Q: A glutamate on a loop marks one part of the site on this target, an addiction module antitoxin from Cyanobacteriota. The site also takes in tyrosine-bearing strands and a loop rich in hydrophobic residues. The binder is a 90-residue helical minibinder.

Target sequence: MQNDSFLIKIDLTPEYQRNLKSLAKKYRKIRSDTQSFITELQKVHLLGDRLTGFDEDVYIYKARVKNSNIQKGKSAGYRVIYLLESETSILLLTIYSKSEQEDITDHDINSILDEFYKDE

Starting binder: NEEELEELEKEVAEEMYNAVYEYAKENGIDTKVMEKWRGMSLEKVYIKSLVLINDYAVKVGLLEEISKSYFEILNKLREIYMEYKRRRSQ

Co-folded model of the target and the binder:
């Protein structure tokens, strides 16, 4: 109820949107699966593990989101990489399925950031 | 008007700092890192507070198990920030 008066802004990169669209073709419930995760982030629950390969004031996280389409393999769920951009803003950098892809590298993350902020 | 807004921001940053400091002491969190926060803008104090509190929650276990205390401090910081935004817009 009262959390509607202050919600952290959630933005998406083109990389995230493209990957979400691609995964949605295979996993029909991905949007509902990620909605719970987004709702928690809007309450500033910084889900996941903070990645350590970045500068001290750069706050990037990797979260594990269950994939209800394959309920027997929770470890094969989605990974969401996000940046705590400011005290009022979170940027979702990318999403992938651990069952279909190796973990993203710091280099890949930096590439996503460079592309996003370069086009401003 | 600008001096009043700067003074308001400093007041609110100190209020937020003190709330986080008391939380840290109550939970045995090392407050030495907070010494570097003095003089920072309110926005920077807020983001560093969120990270400090979350790092503690991860260190002591699952977020769900400590959610009552974790929720309470996050809600308090949000209320402090929202009151600042209301006063700033007046």
């Amino acid at each position: 109820m009262q959390n509607d008066s202050f919600l952290i802004k959630i933005d998406l990169t083109p990389e995230y949107q493209r990957n979400l669209k691609s995964l949605a073709k295979k996993y029909r419930k991905i949007r509902s699966d990620t909605q719970s995760f987004i709702t928690e982030l809007q309450k500033v629950h910084l889900l996941g593990d903070r990645l350590t390969g970045f500068d001290e004031d750069v706050y990037i996280y990797k979260a594990r989101v269950k994939n209800s389409n394959i309920q027997k393999g929770k470890s094969a769920g989605y990974r969401v990489i996000y940046l705590l951009e400011s005290e009022t803003s979170i940027l979702l950098l990318t999403i992938y399925s651990k069952s279909e892809q190796e973990d993203i590298t710091d280099h890949d993350i930096n590439s996503i950031l460079d592309e996003f902020y370069k086009d401003e | 008007n600008e001096e009043e807004l700067e003074e308001l921001e400093k007041e609110v940053a100190e209020e937020m700092y003190n709330a986080v400091y008391e939380y840290a002491k109550e939970n045995g969190i090392d407050t030495k890192v907070m010494e570097k926060w003095r003089g920072m803008s309110l926005e920077k104090v807020y983001i560093k507070s969120l990270v400090l509190i979350n790092d503690y929650a991860v260190k002591v276990g699952l977020l769900e198990e400590i959610s009552k205390s974790y929720f309470e401090i996050l809600n308090k910081l949000r209320e402090i920030y929202m009151e600042y935004k209301r006063r700033r817009s007046q």

How do they meet?

A: Binder helix 3 supplies most of the contacts. Its I47 rests against target Y59, L84 and S86, while its L50 and N54 meet the target loop at V44 and L46. From helix 4, binder Y81 hydrogen-bonds to that glutamate, target E87. Structures and outcomes here are all computed, with each verdict resting on how a predicted interface scores and none on an experiment.

Q: What does the swap E43R do in binder helix 3?

A: It scores level with the starting design. Binder E43 lies against target E87, putting like charges together, and arginine turns that into a salt bridge. Meanwhile, binder I47 loses touch with target L84, which may offset the better charge match. The starting design remains the current lead.

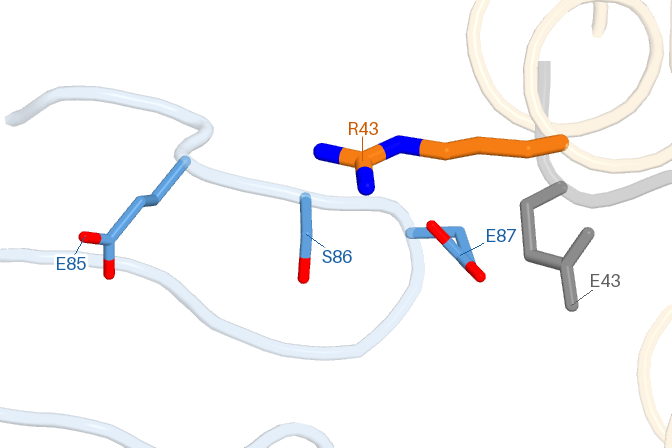
E43R beside target S86 and E87, with the old side chain gray, the new one orange and target residues blue. Throughout, dashed lines are the polar contacts of just the one model drawn; only those that persist from model to model count as bonds in the text.

Q: And L50M, further along that helix?

A: The score is essentially unchanged, so leucine stays. Methionine keeps the packing against target V44 and also reaches target E87. A flexible hydrophobic side chain seems acceptable here, though its extra reach brings no evident benefit.

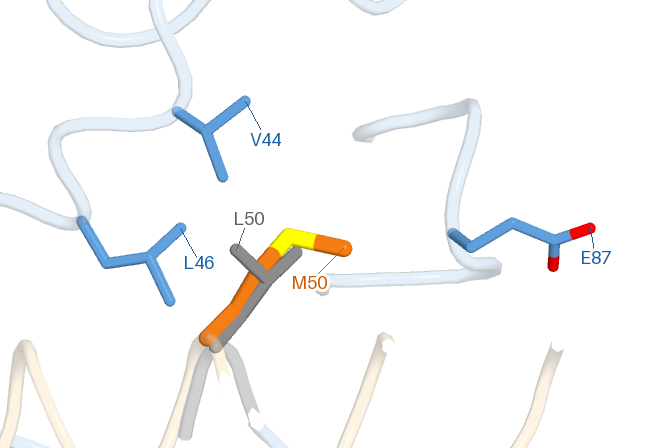
L50M with target V44, L46 and E87.

Q: How does K48F fare, also in helix 3?

A: It underperforms in silico and is dropped. Lysine forms a salt bridge with target D57, whereas the phenylalanine variant cannot be placed on the target with confidence. Losing the charge pair is a plausible cause, but what the ring itself does is uncertain.

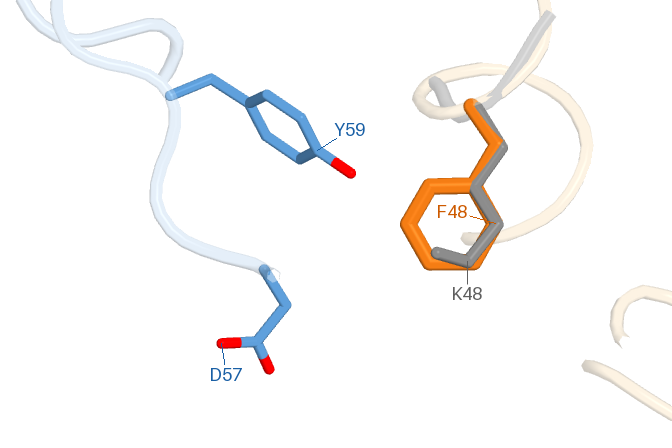
K48F near target D57 and Y59.

Q: What about V51L, one turn along?

A: That variant is inferior by the score, and valine is kept. Valine sits against the ring of target Y59, and with leucine the prediction settles on no reliable arrangement. Both are hydrophobic, so the likely issue is fit: leucine is longer and branches further from the backbone.

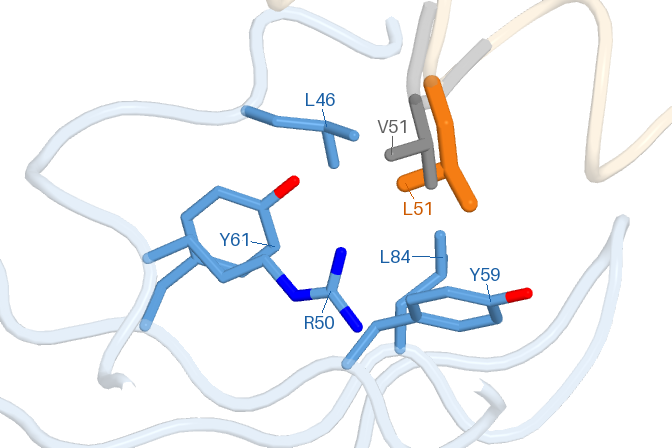
V51L among target L46, R50, Y59, Y61 and L84.

Q: What happens with L63E/I66L, in a binder loop?

A: The pair outperforms the starting design in silico and becomes the current lead. Binder L63 only grazes target L47, and E63 has no consistent partner on the target. Position 66 has none before or after. The contacts do not explain the gain, and neither swap can be credited alone.

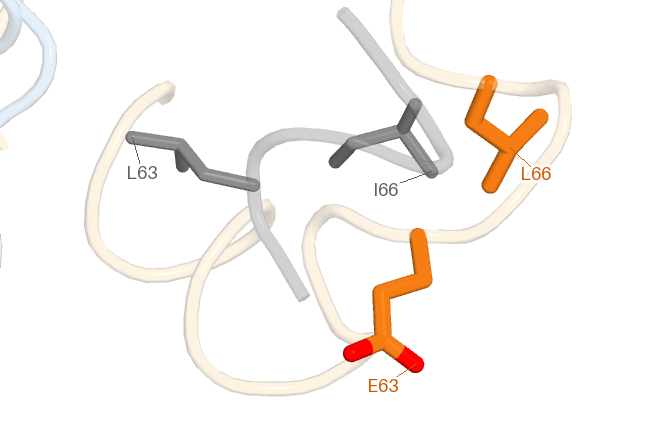
L63E/I66L, with the old binder overlaid on the new pose.

Q: On that background, what does N54H do in helix 3?

A: It is superior by the score and is carried forward. Asparagine hydrogen-bonds to the backbone of target V44 and L46 and leans on L46. Histidine bonds to the backbone of target L46 and G48, and nestles against target L46, L47 and Y61. Binder D55 also gains a hydrogen bond to target Y61, while binder Y70 leaves target H45. Histidine probably suits this spot because its ring offers both polar nitrogens for the loop backbone and a flat face for packing.

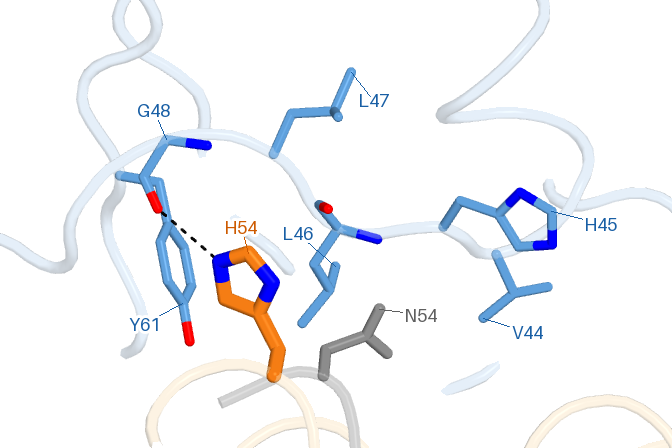
N54H beside the target loop from V44 to G48 and target Y61.

Q: How about L74T in helix 4?

A: It underperforms the current lead in silico, so leucine remains. Leucine just brushes target V44 and H45, and threonine makes no lasting contact. Binder Y81 also loses the packing on target F6 that it has in the current lead. Threonine is shorter, more polar and less suited to a helix, so it may disturb how helix 4 sits.

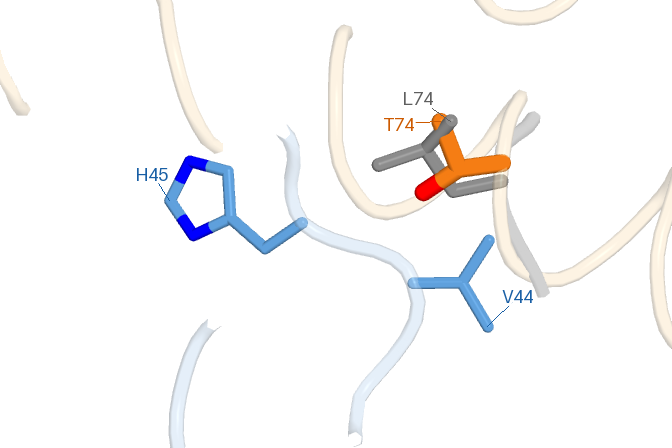
L74T near target V44 and H45.

Q: Back in helix 3, what comes of L50Y?

A: It is far inferior by the score and is set aside. Leucine's contact with target V44 gives way to a complex with no trustworthy pose. Since methionine is tolerated here, the space probably accepts an aliphatic or flexible chain but not a broad, rigid ring with a polar tip.

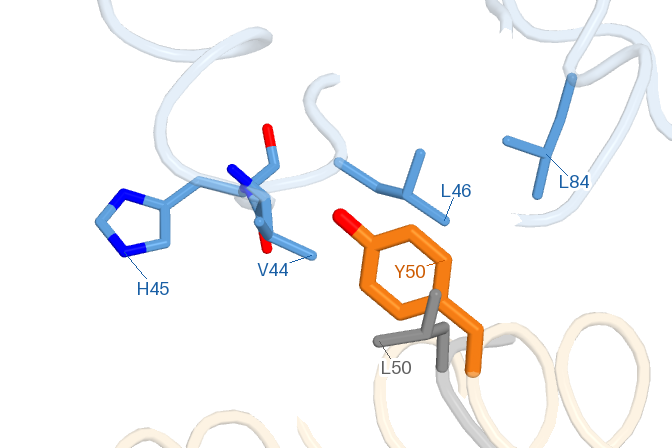
L50Y with target V44, H45, L46 and L84.

Q: And E43S in the same helix?

A: This variant outperforms the current lead in silico and replaces it. Serine exchanges the like-charge contact with target E87 for a hydrogen bond. Binder Y81 moves its packing from target F6 to T88, and binder K48 loses a hydrogen bond to target Y59. Relief of repulsion is unlikely to be the whole reason, because arginine also removes it, without a gain on the starting background. A small, neutral donor may simply fit better.

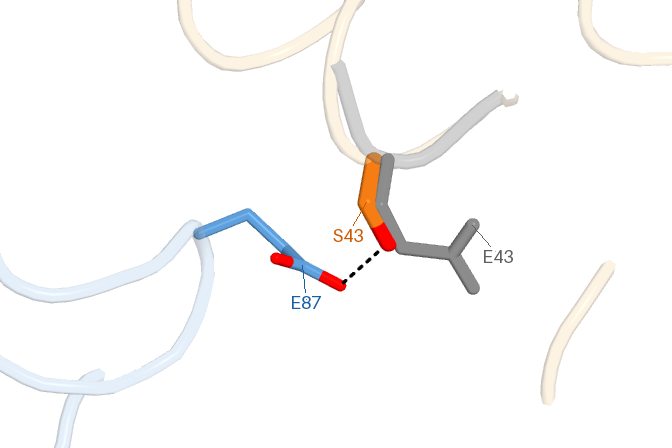
E43S next to target E87.

Q: What does K32S do in helix 2?

A: It ties with the current lead and is not adopted. Neither lysine nor serine holds a contact with the target, which fits a position outside the interface.

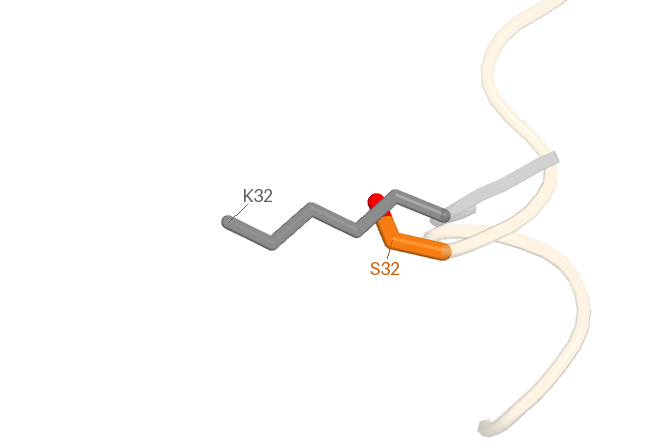
K32S, with no target residue near enough to be drawn.

Q: What if H54N restores the original residue in helix 3?

A: The reversal is inferior by the score, so histidine stays. Asparagine keeps the backbone hydrogen bond and packing at target L46, but gives up the bond to target G48 and the packing on target L47 and Y61. The bond from binder D55 to target Y61 goes too, suggesting that histidine helps its neighbour engage.

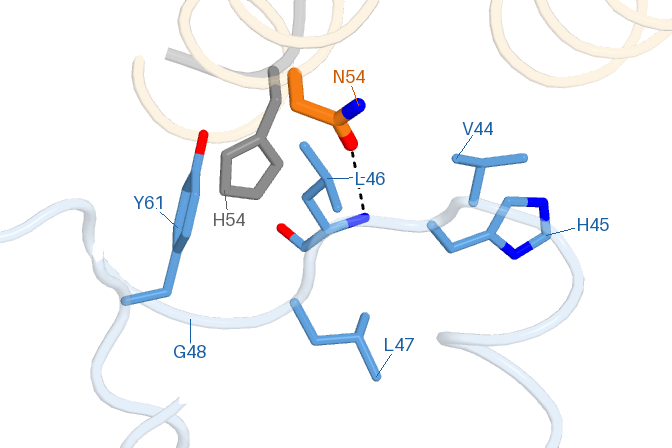
H54N with the target loop from V44 to G48 and target Y61.

Q: How does F71T in helix 4 compare?

A: It comes out about even, and the current lead keeps phenylalanine. The ring lies against target H45, while threonine finds no regular partner. That contact apparently contributes little to the score.

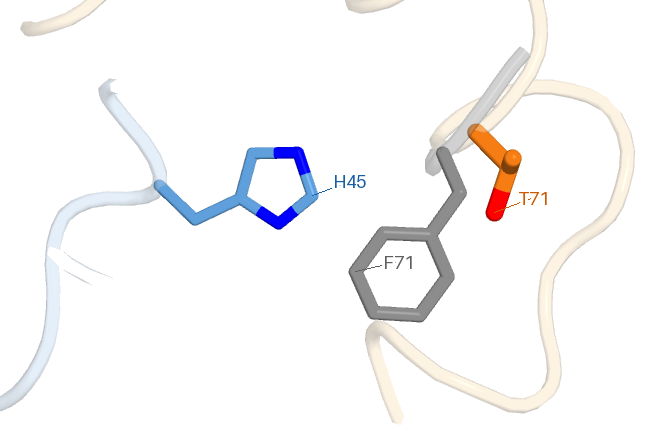
F71T beside target H45.

Q: And M82Q, later in that helix?

A: The score hardly moves, and methionine is retained. Both side chains rest on target F6. They are similar in length, so reach may matter more here than polarity.

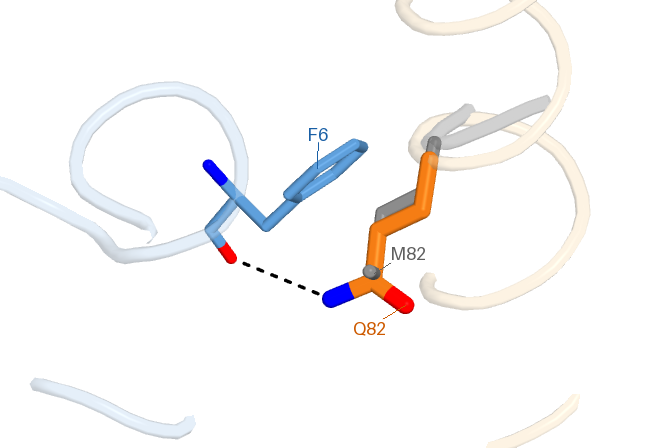
M82Q beside target F6.

Q: What is the result of Y46R in helix 3?

A: It underperforms in silico and is not kept. Tyrosine lies against target E87, and arginine maintains that contact while adding a salt bridge. Binder K44 also gains a salt bridge to target D57. However, binder L50 parts from target V44, binder F71 parts from target H45, and binder Y81 loses its hydrogen bond to target E87. The new charge pairs seem not to repay the disruption around them.

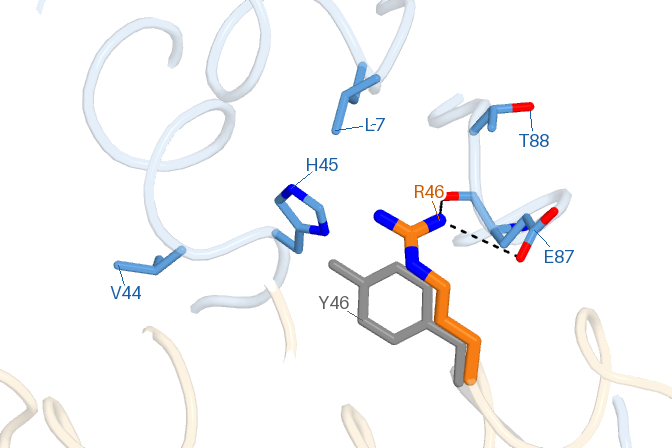
Y46R with target L7, V44, H45, E87 and T88.

Q: What about R78K in helix 4?

A: Lysine is superior by the score, and this variant becomes the current lead. Arginine touches target F6 and hydrogen-bonds to its backbone. Lysine instead lies against target L7 and V44 and bonds to the backbone of target K43. The charge is unchanged, so geometry is the likely reason: a slimmer chain can run along hydrophobic residues and bring its amine to a carbonyl at the end of a target helix.

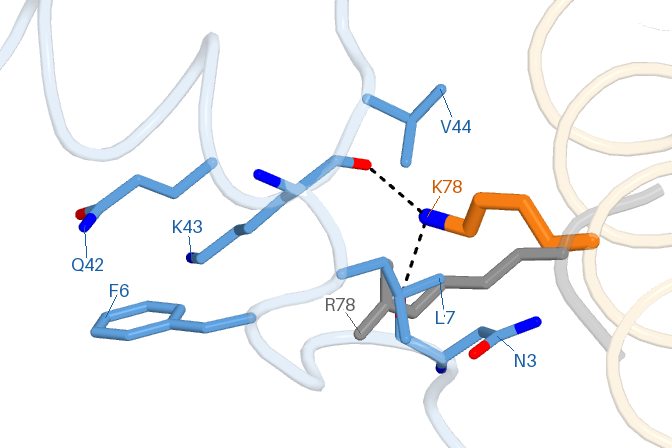
R78K among target F6, L7, K43 and V44.

Q: With K78 in the binder, how does H54N fare?

A: It underperforms in silico by a wide margin, and histidine is kept. Asparagine again holds only target L46, losing target G48, L47 and Y61. Binder D55 loses both its bond to target Y61 and its packing on target R50, while binder Y81 picks up target F6. The added loss at target R50 may help explain the steeper drop on this background.

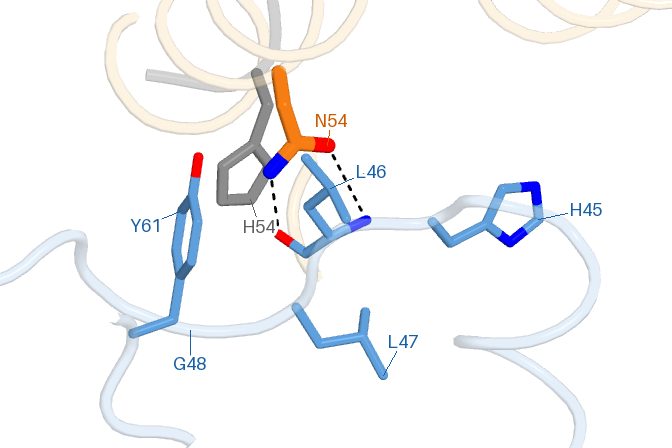
H54N with target H45, L46, L47, G48 and Y61.

Q: And V51R in helix 3?

A: By the score it is far inferior, so valine stays. Arginine still touches target Y59, but it also presses against target R50, bringing positive charges together, and the binder shifts. Binder L50 moves from target V44 to H45, and binder Y70 and L74 settle on target V44. Binder I47 loses target L84, and binder H54 loses its bond to the backbone of target L46. Since leucine also underperforms here, limited room is a likely cause, with repulsion adding to it.

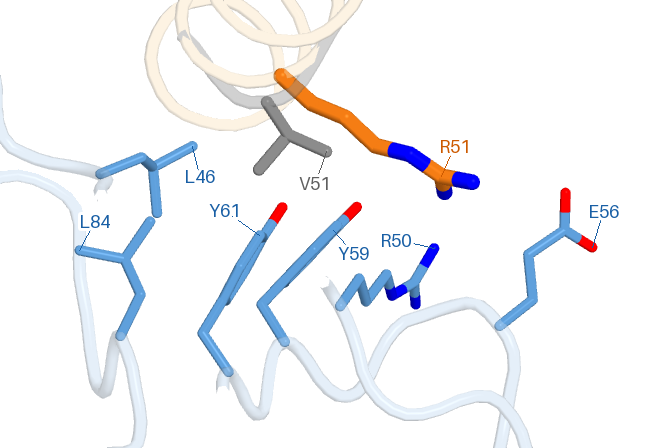
V51R among target L46, R50, E56, Y59, Y61 and L84.

Q: Which design is best overall?

A: The one carrying E43S/N54H/L63E/I66L/R78K. It far outperforms the starting design in silico, and its interface is predicted with confidence.

Its sequence: NEEELEELEKEVAEEMYNAVYEYAKENGIDTKVMEKWRGMSLSKVYIKSLVLIHDYAVKVGLEEELSKSYFEILNKLKEIYMEYKRRRSQ

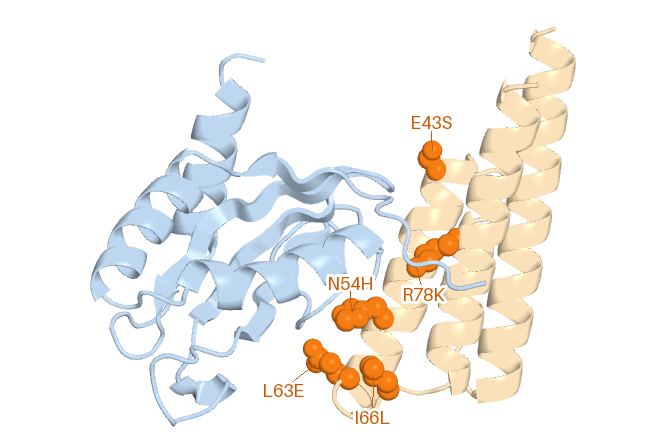
The whole final complex, with the target pale blue, the binder pale orange and side chains that differ from the start as orange spheres.

Q: What does this target want from a binder?

A: The predictions favor a helix with modestly sized hydrophobic residues at its centre: binder I47 against target Y59, L84 and S86, a compact valine at 51 against target Y59, and leucine or methionine at 50 against target V44. The best-supported preference is histidine at binder position 54, which bonds to the target loop backbone and packs on target Y61, with binder D55 engaging alongside it.

Around that centre, they favor binder K48 opposite target D57, and a small hydrogen-bond donor at binder position 43 joining binder Y46 and Y81 around target E87. On helix 4, they prefer lysine to arginine at 78 and leucine to threonine at 74. The binder loop pair E63/L66 helps for reasons the contacts leave open, while binder positions 32, 71 and 82 tolerate the swaps tried.

The predictions argue against an aromatic ring at binder position 48 or 50 and against a larger residue at 51, especially a positive one near target R50. They also give no reason to add salt bridges to target E87 at the expense of existing packing and hydrogen bonds.